The target is a HAD-IIIA family hydrolase from a Bacteroidota bacterium: MFQFGDKIKAILFDIDGVLTDGSITLDAQGEEVKSFHVRDGQLIRFMQEKGIVFGTISGRKSTAAETRMKALKIDFVRLGQEDKLDAYVQFKKEFKLKDENIVYLGDDVIDIPIFKEVGLAIAPADASPFVLPHVKHQTRKPGGRGVLREVIDALILERGWNIWGEDRPGIGFKR

The starting design is a 69-residue minibinder: MSYDFSPESRRIIEAAARRYAERLRREGISRKRAEKARAALTRELWARGFDNEQALYAWEVHYEEYKRQ

Folding the sequences together gives this model.
């Protein structure tokens, strides 16, 4: 199981191979088409209200990614980043975060410099085997199948955060 | 419900959930105390090798137990 501890305040993630299955689909104009899992977005606002900062750093740029990140109101968005570590330093500075405050979700060798810095490095189930020595945990979900939501759910469970309130039967829904 | 656990696992999970609920009642029910109880319950179950779905089931039993008259 993940062990976030009390110091985690932020979740930073890659898009391709994490929020998506890593496929590159192009339309007739050569624009990328991306498929995102709906569950990854559903609890982001709840987590932000609890003080969790959400950021993304991607080596690829696309209108699809920009549109999705804007719709989810992600706090920090850097796309088309050849040097992910530079964007990571900017993220920490902007939100006054230390390495120990940050979970990073990544799936491939470009993510290794960030994995080596963050408080908790996590990879999806189908991540490149070359990243595995550099991460603490793997999700059970593969990229594109709710990886971010699995991490969110685990943090909620570890913190004991009730998303449905004390007066409702069960803890599986909220209006 | 899609919680498919062995009878032994169910008994262990339920016993832990009820123990944390009893402790919460003795200490006084509040939002912060219930949150801490759920967090502690989760950590105990994870330490025993249970997964997130089993921890979530435990939270349901915990809630029902401390709300019981």
């Amino acid at each position: 199981m993940f062990q976030f501890g009390d110091k985690i305040k932020a979740i930073l993630f890659d898009i391709d191979g994490v929020l998506t299955d890593g496929s590159i689909t192009l339309d007739a104009q050569g624009e990328e088409v991306k498929s995102f899992h709906v569950r990854d977005g559903q609890l982001i606002r709840f987590m932000q209200e609890k003080g969790i900062v959400f950021g993304t750093i991607s080596g690829r740029k696309s209108t699809a990614a920009e549109t999705r990140m804007k719709a989810l109101k992600i706090d920090f968005v850097r796309l088309g980043q050849e040097d992910k570590l530079d964007a990571y330093v900017q993220f920490k500075k902007e939100f006054k975060l230390k390495d120990e405050n940050i979970v990073y979700l990544g799936d491939d060798v470009i993510d290794i410099p960030i994995f080596k810095e963050v408080g908790l490095a996590i990879a999806p189930a189908d991540a490149s085997p070359f990243v595995l020595p550099h991460v603490k945990h793997q999700t059970r979900k593969p990229g594109g199948r709710g990886v971010l939501r699995e991490v969110i759910d685990a943090l909620i469970l570890e913190r004991g955060w009730n998303i449905w309130g004390e007066d409702r039967p069960g803890i599986g829904f909220k209006r | 419900m899609s919680y498919d656990f062995s009878p032994e696992s169910r008994r262990i999970i339920e016993a832990a959930a009820r123990r944390y609920a009893e402790r919460l009642r003795r200490e006084g029910i509040s939002r912060k105390r219930a949150e801490k109880a759920r967090a502690a319950l989760t950590r105990e179950l994870w330490a025993r090798g249970f997964d997130n779905e089993q921890a979530l089931y435990a939270w349901e039993v915990h809630y029902e137990e401390y709300k019981r008259q």

The site centers on the end of a target helix, around Leu157, and the loop that follows from Gly160. The binder faces it with its second and third helices. All structures and binding outcomes here are computed predictions, with no laboratory measurement behind them. Each variant swaps binder residues in the current lead, initially the starting design.

Q: Is Leu56Tyr/Trp59His/Tyr63Leu predicted to make this a weaker binder?

A: No, a stronger one, and it becomes the current lead. All three swaps are in helix 3. Leu56 only grazed the target, whereas Tyr56 hydrogen-bonds to target Asp153 and lies against Ile156, Leu157, Ile163, Trp164 and Phe173. A ring with a polar tip seems suited to this greasy patch with an acid at its edge.

The pose shifts, and the smaller His59 and Leu63 both meet target Trp164. Lost along the way are Tyr63's hydrogen bond to the target backbone and binder Arg38's salt bridge to target Glu166. No swap can take sole credit.

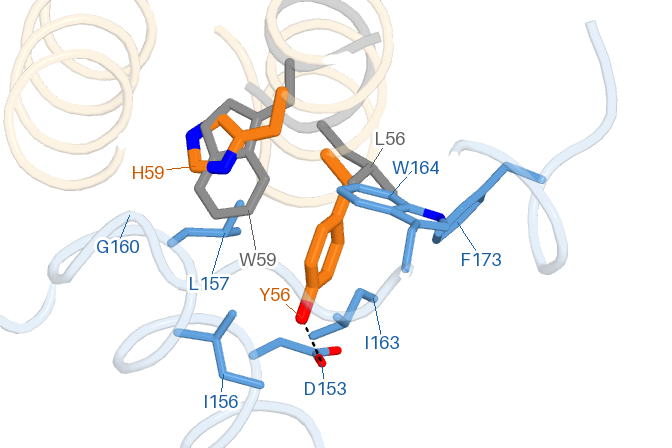
Leu56Tyr and Trp59His near target Asp153, Leu157 and Trp164, with old side chains gray, new ones orange and target residues blue. The close-ups each come from a single predicted structure, whose polar contacts are dashed; the text follows the consensus of the predictions, so the two can differ.

Q: Does Glu35Asp/Asn52Ser/Glu60Trp/Glu64Lys retain less predicted affinity than the current lead?

A: Yes, far less, and no reliable pose emerges. In the lead, Glu35 of helix 2 forms a salt bridge with target Lys50, which the shorter aspartate may struggle to reach. The swaps also shrink Asn52 beside target Leu157 and put a bulky ring where Glu60 meets target Trp164.

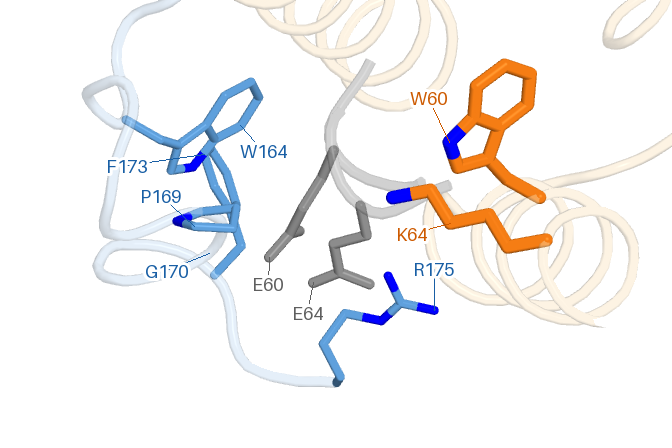
Glu60Trp and Glu64Lys, overlaid on the earlier pose, near target Trp164, Pro169 and Phe173.

Q: Would the predictions prefer Thr42Ser/Asn52Tyr/Glu60Gln over the current lead?

A: No, the lead is expected to bind far better. Its Thr42, in helix 2, hydrogen-bonds to the backbone of target Leu157, and its Asn52 touches the same residue. The variant cannot be placed with confidence, so contacts offer no explanation.

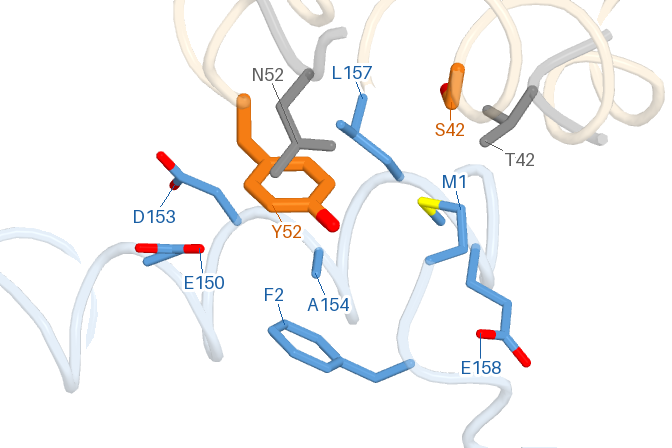
Asn52Tyr and Thr42Ser near target Met1, Glu150 and Leu157.

Q: Does Arg31Glu/Thr42Ser/Asn52Tyr/Ala55Leu strengthen or weaken the modelled complex?

A: It strengthens it, and all four swaps carry forward. Ser42 keeps the backbone hydrogen bond. Tyr52 spreads across target Met1, Ala154 and Leu157 and hydrogen-bonds to Glu150, while Leu55 reaches target Met1 as well as Leu157. Binder Trp46 trades several contacts for target Arg140, and position 31 remains marginal.

The larger side chains probably bury more hydrophobic surface. Yet Thr42Ser and Asn52Tyr were also in the previous variant, so their value evidently depends on the accompanying swaps.

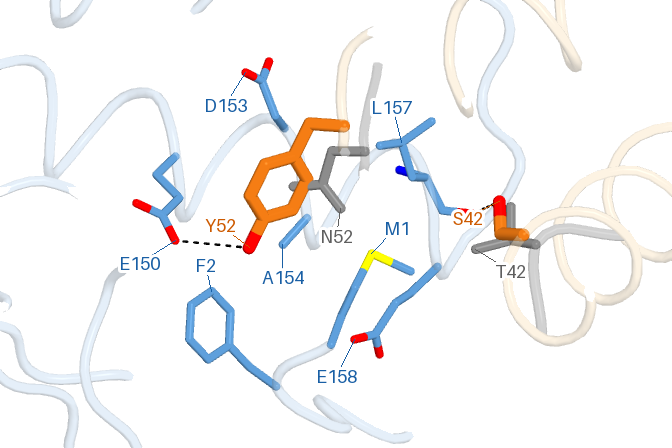
Asn52Tyr and Thr42Ser beside target Glu150, Ala154 and Leu157.

Q: Might Glu35Asn/Glu53Lys/His59Leu/Lys67Arg make for a weaker binder in the predictions?

A: Yes, much weaker. Neutral Asn35 loses the salt bridge to target Lys50. Near the end of helix 3, Lys67 paired with target Glu166, but Arg67 sits beside the like-charged target Arg168. Leu59 keeps histidine's partners, yet the pose moves and binder Ser42 and Tyr52 lose their hydrogen bonds.

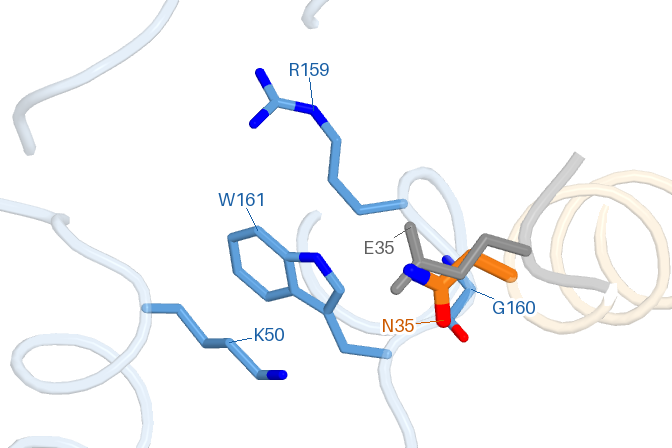
Glu35Asn near target Lys50, Gly160 and Trp161.

Q: Is Ser2Tyr/Glu35His/Glu53Lys/His59Arg expected to hold less affinity than the current lead?

A: Yes, far less, with no dependable pose. Binder positions 2 and 53 had no steady contacts, so suspicion falls on removing the acid facing target Lys50 and on putting a long, charged arginine against target Leu157 and Trp164.

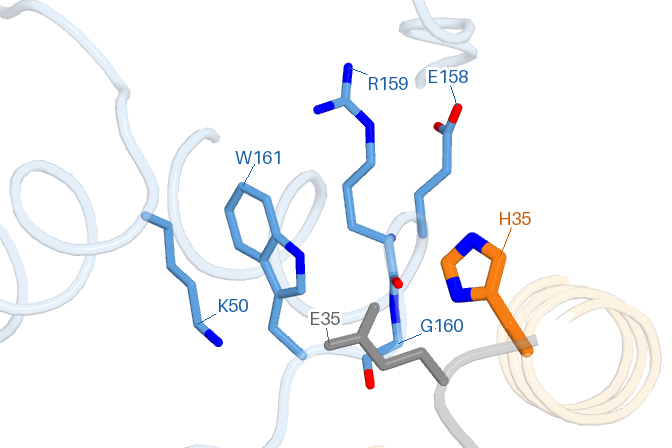
Glu35His near target Lys50, Arg159 and Trp161.

Q: Would Phe5Met/Tyr56Arg/Lys67Asn be favored over the current lead for engaging the target?

A: No, the lead is predicted to bind far better. Arg56 forms a salt bridge with target Asp153 but gives up the tyrosine's hydrophobic packing, apparently a poor trade. Asn67 also drops the pairing with target Glu166, and binder Tyr52 loses its hydrogen bond. Position 5 makes no steady contact either way.

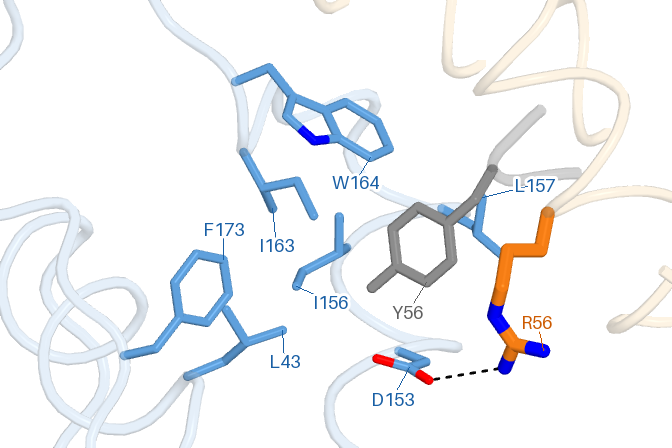
Tyr56Arg among target Asp153, Ile156, Leu157 and Trp164.

Q: Does Glu35Asp/Leu55Lys/His59Tyr/Glu60Lys strengthen or weaken the predicted complex?

A: It weakens it greatly, leaving the pose uncertain. Lys55 brings a charge where leucine covered target Met1 and Leu157, which is plausibly costly. But the acid at 35 also shortens and both 59 and 60 change beside target Trp164, so blame cannot be assigned.

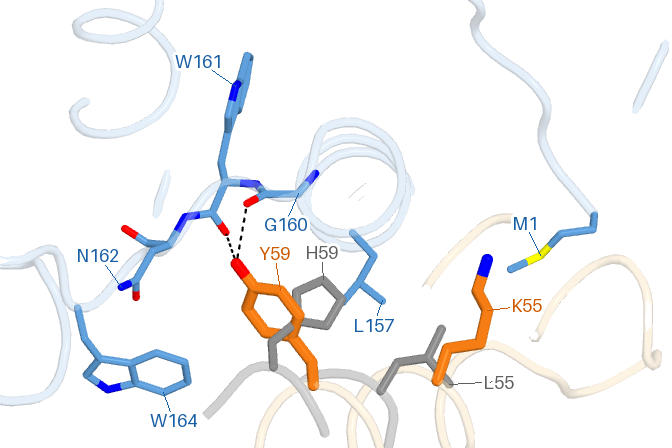
His59Tyr and Leu55Lys near target Met1, Leu157 and Trp164.

Q: Could Ser2Glu/Glu35Asn/Asp51Glu/Leu63Phe leave us with a weaker predicted binder?

A: Yes, it comes out weaker. Asn35 again loses the salt bridge to target Lys50, though binder Glu31 now takes it up. Glu51, in the loop before helix 3, pairs with target Arg140, and Phe63 rests on target Asn162, Trp164 and Gly165. These gains may soften the loss, but the contacts do not clearly explain the result.

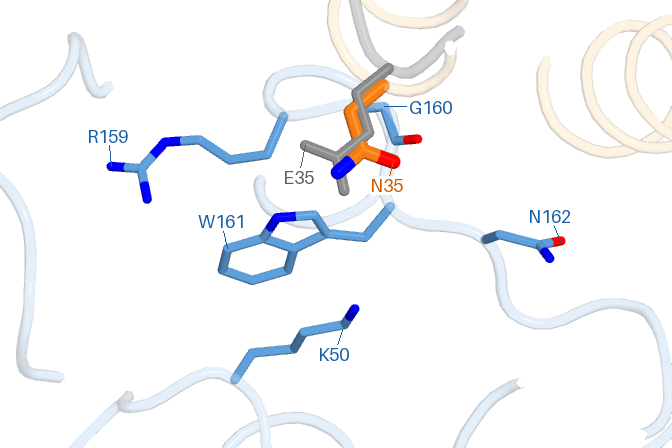
Glu35Asn beside target Lys50, Trp161 and Asn162.

Q: Does Phe5Met/Arg38Tyr/Glu53Arg/His59Phe keep less computed affinity than the current lead?

A: Yes, much less, and it finds no trustworthy pose. Arg38, in helix 2, hydrogen-bonds to the backbone of target Gly160, a bond that a rigid tyrosine may be unable to copy. Phe59 also removes a polar ring beside target Trp164.

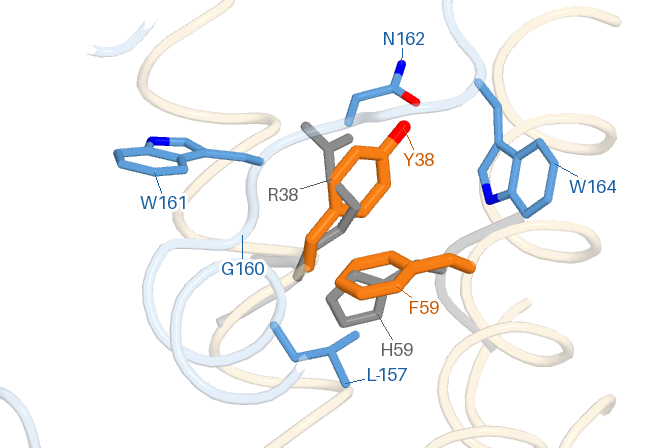
Arg38Tyr and His59Phe near target Leu157, Gly160 and Trp164.

Q: Would Tyr3Thr/Trp46Glu/Leu63Gln be the predicted choice over the current lead?

A: No, the lead is expected to bind better. Glu46 gains a hydrogen bond to the backbone of target Met1, and Gln63 gains one to target Asn162. However, Trp46's contact with target Arg140 goes, as do Tyr52's hydrogen bond and Leu55's contact with target Met1. The new polar bonds seem not to repay those losses.

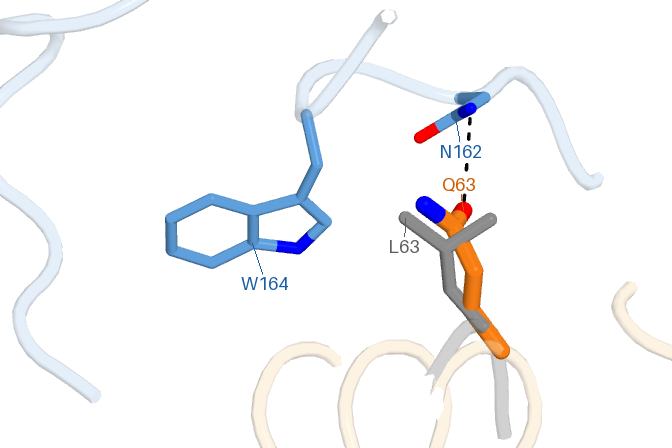
Leu63Gln beside target Asn162 and Trp164.

Q: Is Glu22Arg/Glu60Gln/Tyr66Glu modelled to strengthen or weaken the complex?

A: To strengthen it, and this becomes the current lead. The contacts do not show why. Gln60 rests on target Trp164 as glutamate did, while position 22 in helix 1 and position 66 in helix 3 have no steady partners. Glu60Gln appeared earlier in a variant that fared badly, so context matters again.

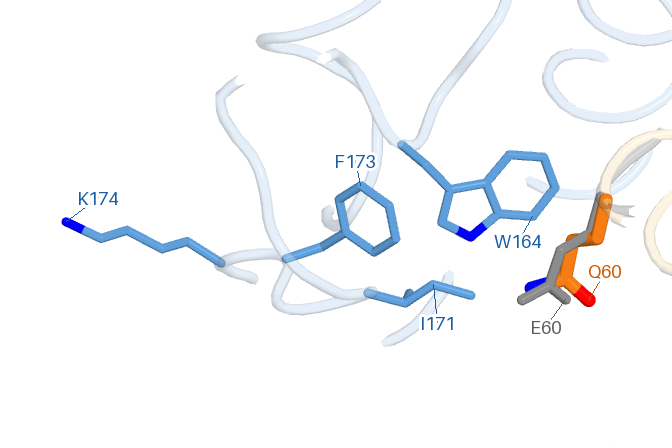
Glu60Gln near target Trp164, Ile171 and Phe173.

Q: Should we expect Glu35Arg/Ser42Asn/Tyr56Phe to be a weaker binder?

A: Yes, far weaker by prediction. Asn42 preserves the backbone hydrogen bond, but Arg35 cannot pair with target Lys50. Phe56, lacking the hydroxyl, loses its bond to target Asp153 and keeps only Leu157 and Ile163 as the pose shifts. The hydroxyl may help seat the ring, though this variant does not isolate it.

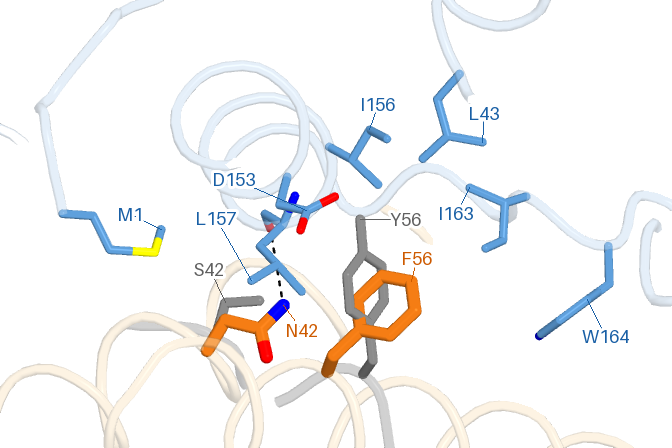
Tyr56Phe and Ser42Asn near target Asp153, Leu157 and Ile163.

Q: Does Arg38Leu/Leu55Ile/Leu63Asp retain less modelled affinity than the current lead?

A: Yes, far less. Leu38 still touches target Gly160, but its side chain cannot hydrogen-bond. Ile55, branched closer to the backbone, no longer reaches target Met1. Asp63 bonds to target Asn162 but leaves Trp164. Each swap gives something up, and the costs probably add together.

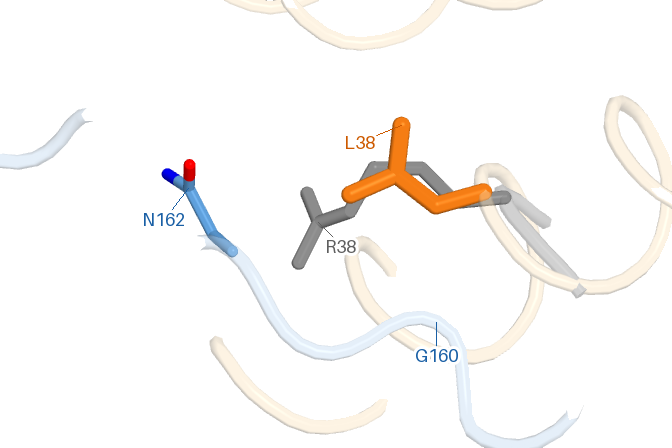
Arg38Leu beside target Gly160 and Asn162.

Q: Would the predictions pick Arg38Tyr/Ser42Phe/Tyr52Phe/Leu63Val over the current lead?

A: No, they favor the lead by a wide margin and give the variant no firm pose. The swaps remove the groups that hydrogen-bond to target Gly160, Leu157 and Glu150. Phe42 may also be too large for a spot so near the target backbone.

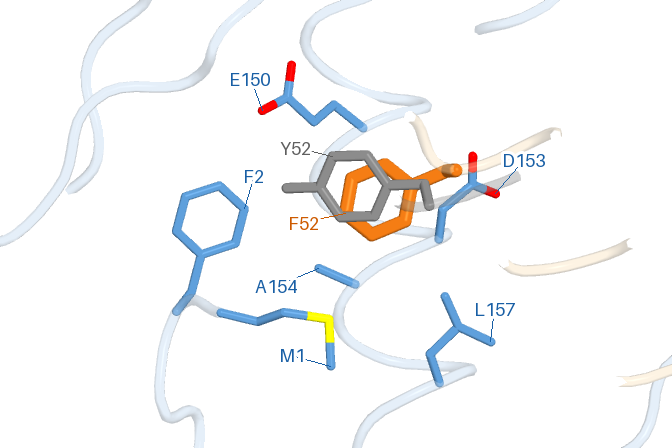
Tyr52Phe near target Met1, Glu150 and Ala154.

Q: Does Ser42Ile/Trp46Asp/Tyr56Val/Gln60Ile strengthen or weaken the computed complex?

A: It weakens it sharply, and no convincing pose remains. Ile42 has no hydroxyl for the backbone of target Leu157. Asp46 and Val56 are much smaller than the rings they replace, so they would probably leave target Met1 and the patch around Ile156 less covered.

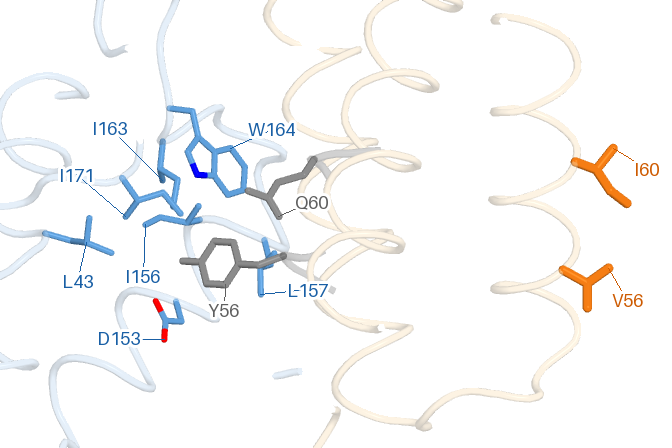
Tyr56Val and Gln60Ile, overlaid on the earlier pose, near target Asp153, Ile156 and Trp164.

Q: Is Ala39Phe/Ser42Gly/Tyr52Val a weaker binder, as modelled?

A: Yes, much weaker. Phe39, in helix 2, reaches target Glu158, but Gly42 loses steady contact altogether. Val52 touches only target Asp153 and Leu157, with no bond to Glu150. The pose shifts and the salt bridges to target Lys50 and Arg140 break, suggesting that local changes unseat the wider interface.

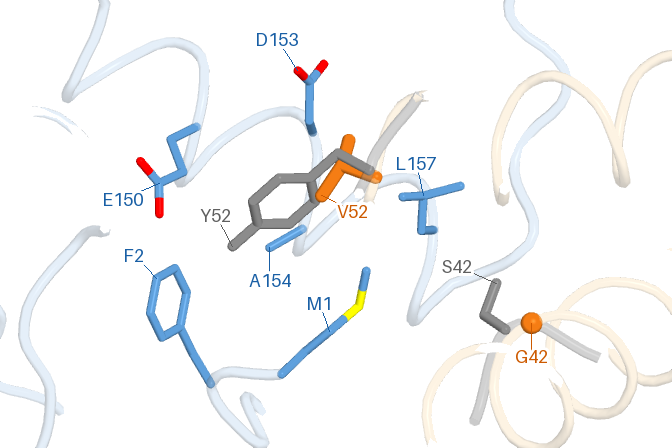
Tyr52Val and Ser42Gly near target Glu150, Asp153 and Leu157.

Q: Is Ser42Ala/Leu55Phe/Leu63Lys predicted to keep less affinity than the current lead?

A: Yes, far less, with no credible pose. Ala42 lacks the hydroxyl, Phe55 may crowd target Met1 and Leu157, and Lys63 brings a charge to where leucine met target Trp164. Any of these could contribute.

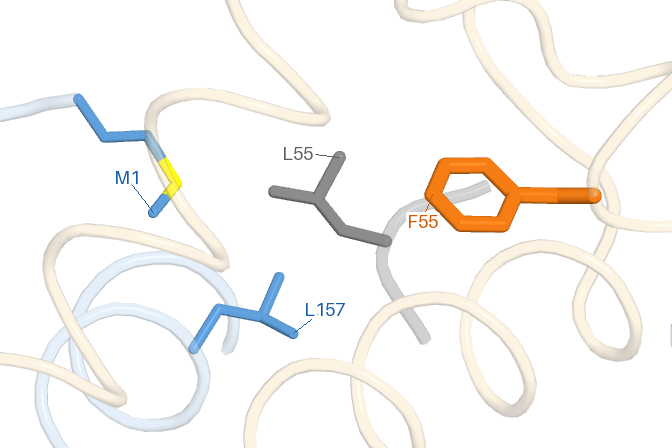
Leu55Phe, overlaid on the earlier pose, beside target Met1 and Leu157.

The best design overall combines Leu56Tyr/Trp59His/Tyr63Leu, Arg31Glu/Thr42Ser/Asn52Tyr/Ala55Leu and Glu22Arg/Glu60Gln/Tyr66Glu. It is predicted to bind far better than the start, with a confidently modelled interface.

Its sequence is: MSYDFSPESRRIIEAAARRYARRLRREGISEKRAEKARAALSRELWARGFDYEQLYYAHQVHLEEEKRQ

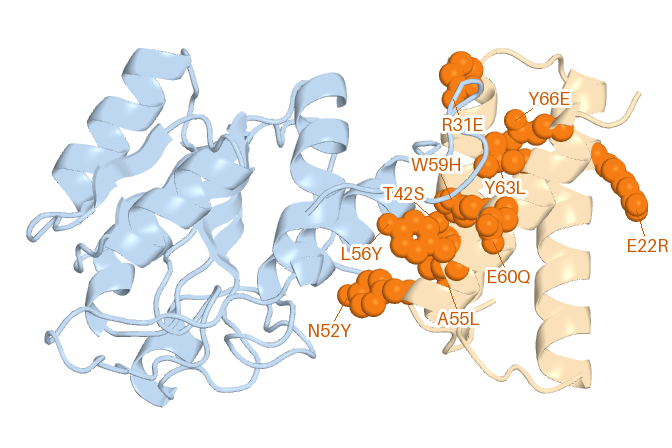
The final complex, with the target pale blue, the binder pale orange and side chains that differ from the start as orange spheres.

So what does this target want? Since swaps always came in groups, the preferences at individual positions are inferences. The predictions favor hydrophobic cover around target Leu157, edged with hydrogen bonds. On binder helix 3, that means tyrosines at 52 and 56, whose rings pack while their hydroxyls reach target Glu150 and Asp153. Leu55 covers target Met1, and His59, Gln60 and Leu63 gather around target Trp164.

On helix 2, they favor glutamate at 35 for target Lys50, arginine at 38 for the backbone of target Gly160, and a small hydroxyl side chain at 42 for the backbone of target Leu157. Trp46 and the loop's Asp51 hold target Arg140.

They disfavor replacing Glu35, even with aspartate, removing the hydrogen-bonding groups at 38 and 42, shrinking either tyrosine, and putting charges at 55, 56 or 63. Above all, avoid buying a new polar contact at the cost of existing packing.